Substitutions in a nanobody against a SnoaL-like protein

The surface that this nanobody covered was made mostly of loops and short stretches of strand, bordered by a helix, with exposed aromatic side chains among charged ones. It belonged to a SnoaL-like domain-containing protein from Actinomycetes. Binding was never measured; all structures and outcomes here were computed predictions.

Target sequence: MVYEVPSPVQASVDATNAGDLEAFLASFTPDGVVDDWGRVFTGPAEITEWSNNEYIGKKLTLEVTSTRSEGDVTTVIADVGGDGFNGPSTFIYAVDGDRVARMTIRE

Starting nanobody: QLQLVESGGGLVQAGGSMRLSCAASGSISNYAMGWHRQAPGKQRELVAAIRGGGTYYDDSVKGRFTISRDNTKNTVYLQMNSLKVEDTAVYYCARTDGFGVYADAYWGQGTQVTVSS

This is the structural model for those sequences.
Amino acid sequence: MVYEVPSPVQASVDATNAGDLEAFLASFTPDGVVDDWGRVFTGPAEITEWSNNEYIGKKLTLEVTSTRSEGDVTTVIADVGGDGFNGPSTFIYAVDGDRVARMTIRE
Amino acid sequence: QLQLVESGGGLVQAGGSMRLSCAASGSISNYAMGWHRQAPGKQRELVAAIRGGGTYYDDSVKGRFTISRDNTKNTVYLQMNSLKVEDTAVYYCARTDGFGVYADAYWGQGTQVTVSS
């Protein structure tokens, strides 16, 4: 699918599909947040541990099926593959400048 | 505290089918729910999990087992088809925060599944 999102959101999706933890972390602000179904991880150390166990470490792939940006919020719907949970998921990115301040995962 | 009660286990012949149910005393809609099993002398292992529209299956059960949930009844199901003797175990329902690595999981009491040849 061809899609357009803000550059930090594109960097996050690309890093995920490349299995590149360092690039994934770099897409966040220094105090960036992952909210995984209400489980909240703040900053690079917490996000790294979560990612190793449930995200990059599970070789997640994102097949983007739709995107929508309104203001500083970009919503990405993707078909999630890999060694974790598979199926459609919604990724909601709050952007602050050229970084992701918060990535929220929902159904 | 959340209570989980499994039911539906029993004795079944190899090649047969069985459906397990897990009734929760509270809401499960925002959580990962899973089925684990423990065979004699082995460690408990995750068999299947569900969270929202996403599912996970261990390779040993893919294509044979199906996890589902009914959030209005706070119930999780495991449909087990083409059962093998190797599937014999105590099956536990769990509410977890993920794959169970970081969770203070809530566990049911377990239900025995015995597959005879």

Numbering runs sequentially along each chain and follows no antibody scheme. In the starting model, the binder's A49 and R51 in CDR2 and F99 in CDR3 gathered around target F85. Nearby, binder T55 and Y56 met target N86 and G84, while binder D97 reached target R39 and binder Y102 lay against target E49 and N53.

The first step was F99W in CDR3, where the phenylalanine had rested on target K58, G84 and F85. Against the target, the variant was predicted to perform worse than the running best, which remained the starting design. The tryptophan could not be placed reliably, and its larger ring may have fitted the site poorly.

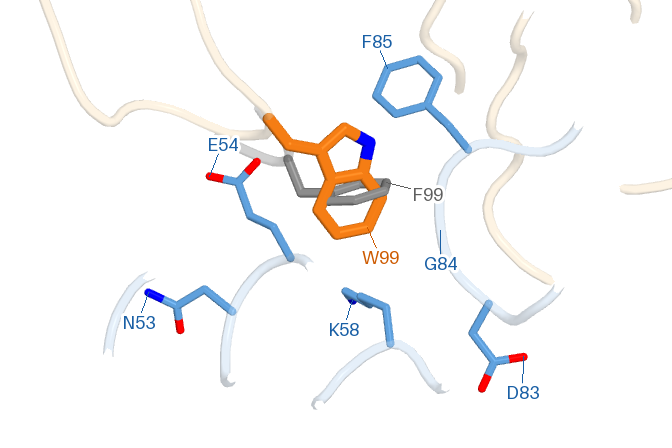
Binder F99W near target K58, G84 and F85, with the old side chain gray, the new one orange and target residues blue. The close-ups each come from a single predicted structure, whose polar contacts are dashed; the text follows the consensus of the predictions, so the two can differ.

I50F changed a CDR2 residue that had only grazed target F85. The prediction was that, with this substitution, the binder would bind far worse. No dependable pose emerged. Since the isoleucine offered little direct contact, the ring perhaps disturbed the binder's own packing between A49 and R51.

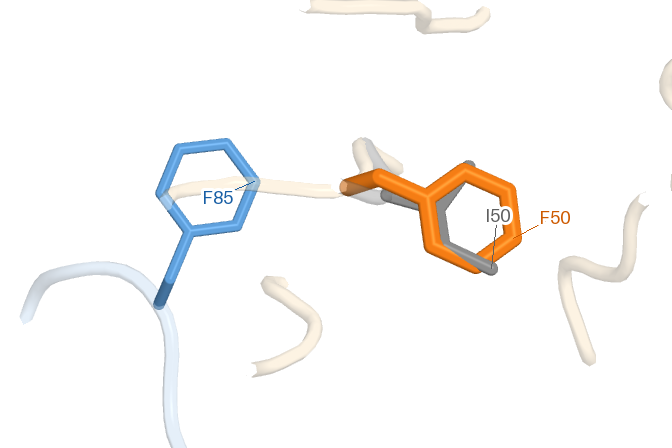
Binder I50F, laid onto the earlier pose, beside target F85.

G54I put a branched side chain on a CDR2 glycine that had lightly brushed target F85 and N86. Under G54I, predicted affinity moved sharply downward. The complex became uncertain, possibly because the loop needed the small size or backbone freedom of glycine.

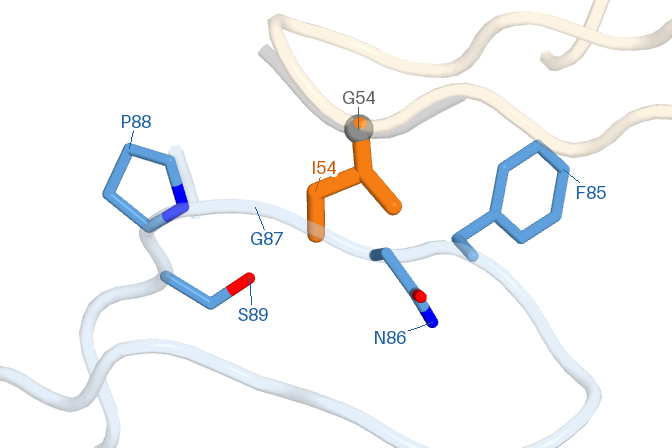
Binder G54I, overlaid on the earlier pose, with target F85 through S89.

R51G removed a CDR2 side chain that had formed a salt bridge with target D36 and lain against W37 and F85, close to the like charge of target R39. With R51G, the modelled binder held the target far less firmly and had no clear placement. Losing the charge pair and the aromatic packing probably outweighed any relief from repulsion.

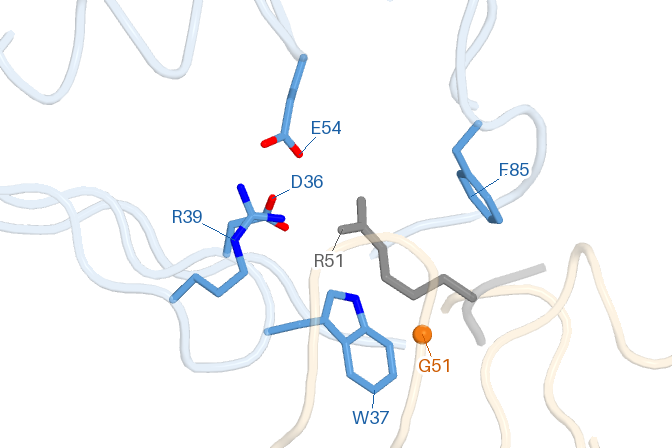
Binder R51G among target D36, W37, R39 and F85.

G52S added a small polar side chain in CDR2, where the glycine had made glancing contact with target W37 and E107. It left the binder, by prediction, binding much less tightly. The new contacts could not be trusted, but the result suggested little room for a side chain, or a backbone shape that favored glycine.

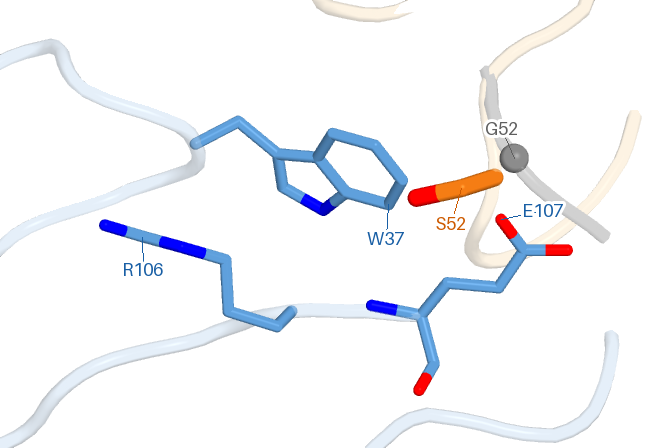
Binder G52S, set on the earlier pose, near target W37, R106 and E107.

A32L enlarged a CDR1 alanine at the fringe of target F85. For this binder, it was predicted to hinder binding. The docking was unresolved, though leucine might have crowded the binder residues already surrounding that ring.

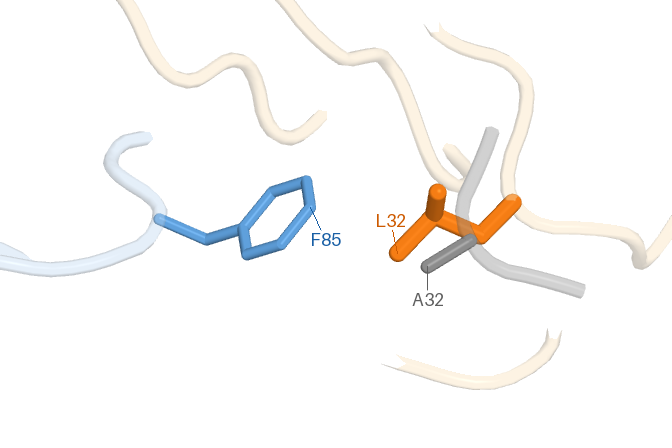
Binder A32L beside target F85.

F99V replaced the CDR3 ring lying on target K58, G84 and F85 with a short branched group. In the computation, the variant performed worse against the target than the running best. It gave no reliable pose. Taken with the tryptophan result, this suggested that shape and reach mattered as well as hydrophobicity.

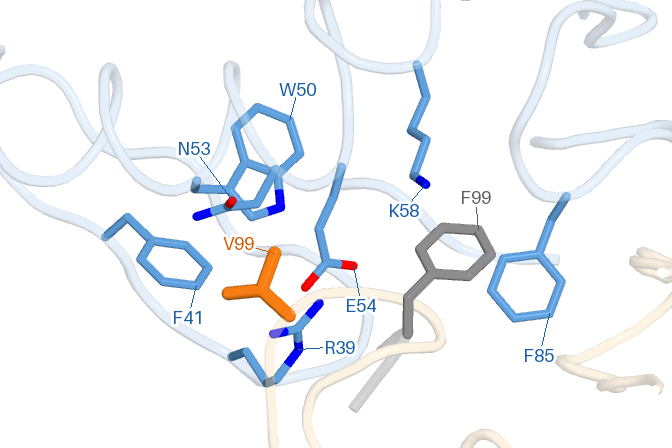
Binder F99V, superimposed on the earlier pose, with target E54, K58 and F85.

G53Y placed an aromatic ring on a CDR2 glycine that had skimmed target N86, G87, P88 and E107. With this substitution made, the binder was expected to bind better, and the variant became the running best. The tyrosine settled against target P88 and E107, while binder Y102 lost its hydrogen bond and packing with target N53. Aromatic rings pair well with proline, and the added surface probably more than repaid that loss.

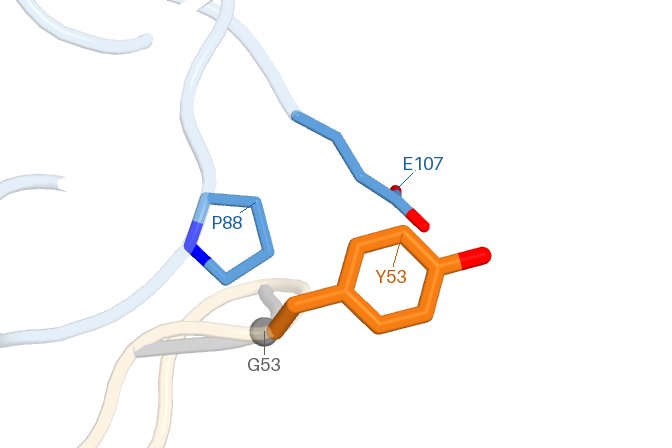
Binder G53Y with target P88 and E107.

With G53Y carried forward, Y56N shortened a CDR2 residue whose ring now covered target G84 and F85. Under this substitution, computed affinity fell steeply. No convincing complex remained, plausibly because a small amide could not cover the loop as a flat ring had.

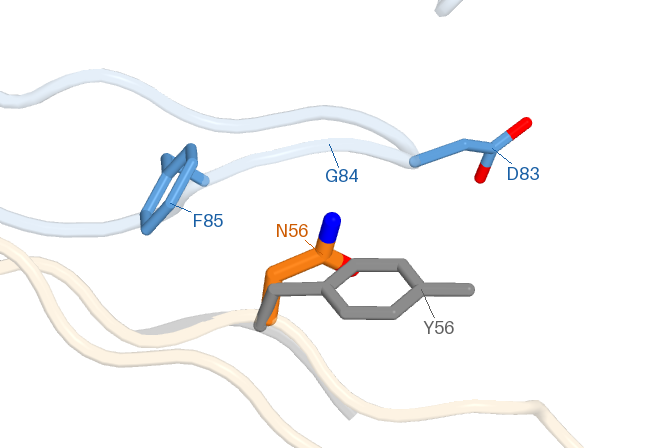
Binder Y56N near target D83, G84 and F85.

G52K introduced a long, positive side chain at the CDR2 glycine bordering target W37 and E107. With it, the binder was predicted to hold the target much less firmly. Its position was too uncertain to show any pairing with the glutamate. As with serine, the likely difficulty was having a side chain here at all.

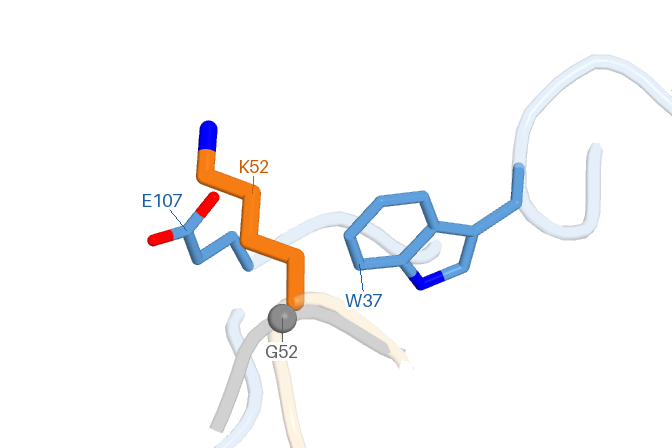
Binder G52K, laid onto the earlier pose, near target W37 and E107.

Y56F took only the hydroxyl from the CDR2 ring on target G84 and F85. The model indicated that this left the binder binding less tightly. The phenylalanine kept that packing. Elsewhere, binder D97 traded the salt bridge it made with target R39 in the running best for a backbone hydrogen bond, and binder Y102 came to rest on target R39 and F41. The local contacts did not explain why the hydroxyl mattered.

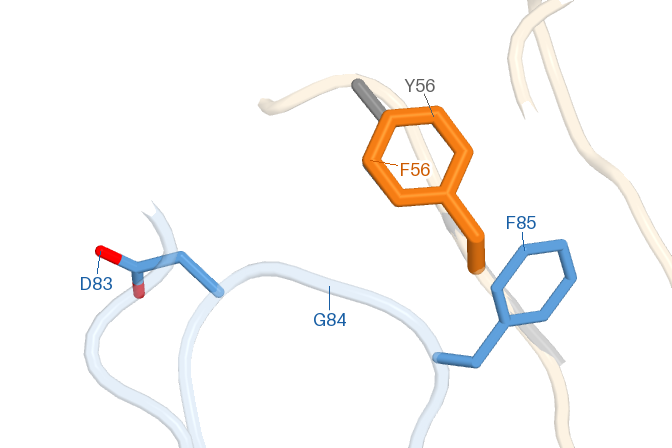
Binder Y56F beside target D83, G84 and F85.

F99Q put a polar amide in place of the CDR3 ring, which in the running best touched target E54, K58, G84 and F85. It was predicted to hinder binding severely. The pose was indeterminate, as with tryptophan and valine, consistent with a site suited to a nonpolar ring of phenylalanine's size.

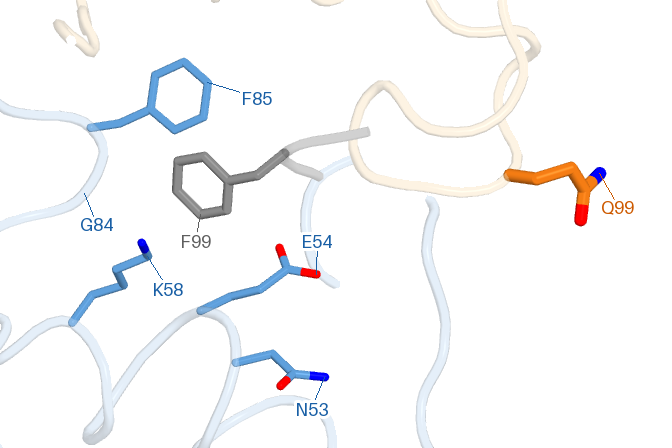
Binder F99Q, overlaid on the earlier pose, among target E54, K58, G84 and F85.

R51K kept the positive charge of the CDR2 arginine that paired with target D36 and leaned on W37 and F85. The variant's predicted performance was far worse than that of the running best. No trustworthy arrangement was found. Charge alone seemed insufficient, perhaps because arginine's flat guanidinium group can both engage a carboxylate and lie against aromatic rings.

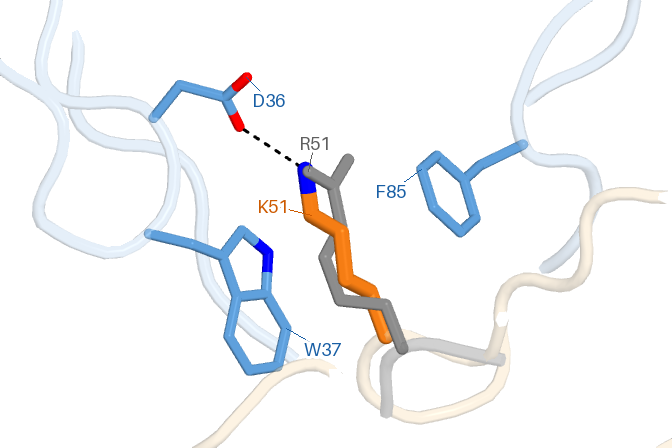
Binder R51K with target D36, W37 and F85.

T55A trimmed a CDR2 residue whose backbone was hydrogen-bonded to the backbone of target N86. With this change, the binder was expected to bind far worse. Its placement became unclear, and the contacts offered no direct explanation, since alanine can make the same bond. Threonine's branched side chain may have helped keep the backbone extended for pairing.

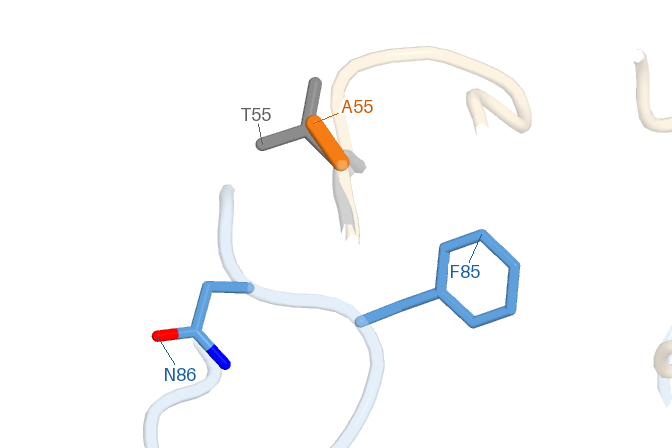
Binder T55A, set on the earlier pose, beside target F85 and N86.

R51Y offered a neutral ring where the arginine had met target D36, W37 and F85. Under R51Y, modelled affinity dropped a long way, and the binder had no well-defined pose. Together with glycine and lysine, this implied that the site needed positive charge and a flat shape in the same side chain.

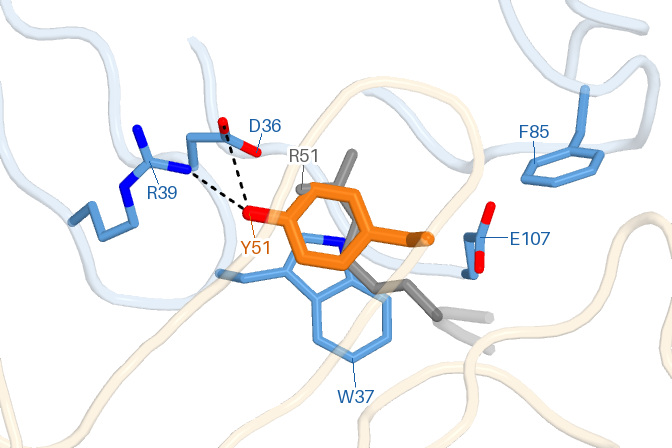
Binder R51Y among target D36, W37, R39 and F85.

D97R reversed the charge of the CDR3 aspartate that formed a salt bridge with target R39. With D97R, the binder was predicted to hold the target far more firmly, and the substitution was kept. The new arginine packed against target R39 despite their like charges. Binder Y53 gained a hydrogen bond to target E107, binder F99 gained a backbone hydrogen bond to target E54, and binder Y102 leaned on target R39, while binder Y56 lost its contact with target F85. Arginines can stack, but the benefit may have come largely from this wider resettling of the interface.

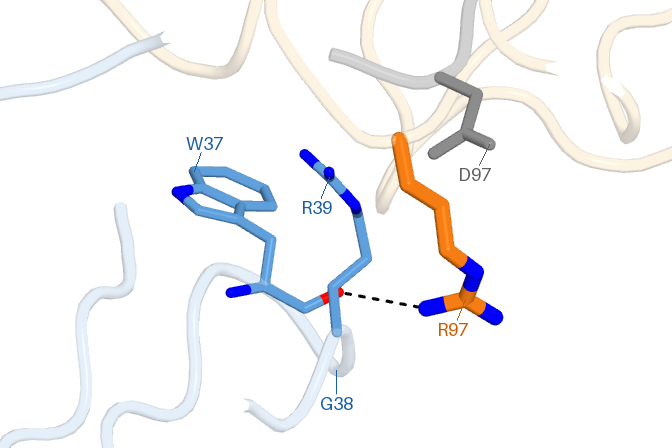
Binder D97R near target W37, G38 and R39.

The overall best design was G53Y+D97R. It was predicted to bind far better than the start, although its modelled interface was only moderately certain.

Final nanobody: QLQLVESGGGLVQAGGSMRLSCAASGSISNYAMGWHRQAPGKQRELVAAIRGYGTYYDDSVKGRFTISRDNTKNTVYLQMNSLKVEDTAVYYCARTRGFGVYADAYWGQGTQVTVSS

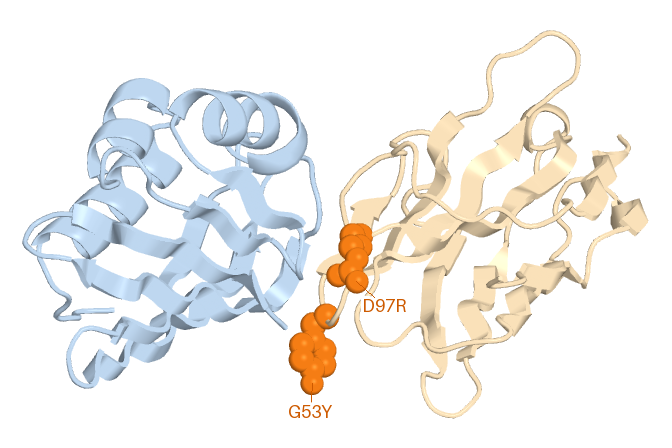
The whole final complex, with the target pale blue, the binder pale orange and the G53Y+D97R side chains as orange spheres.

The predictions favored a binder built around target F85, with binder A49, R51 and F99 against that ring. Binder position 51 needed arginine, which also reached target D36 and W37, and position 99 did best with phenylalanine. Threonine was preferred at binder position 55, where the backbone paired with target N86, and tyrosine at position 56, over target G84. The gains came from tyrosine at binder position 53, against target P88 and E107, and from arginine at position 97, against target R39, with binder Y102 hydrogen-bonding to target R39 and E54 in the final model.

The predictions argued against replacing binder G52 or G54, and against adding bulk at binder A32 or I50, even though all of these made little contact with the target. They also disfavored the seemingly conservative R51K, Y56F and F99W.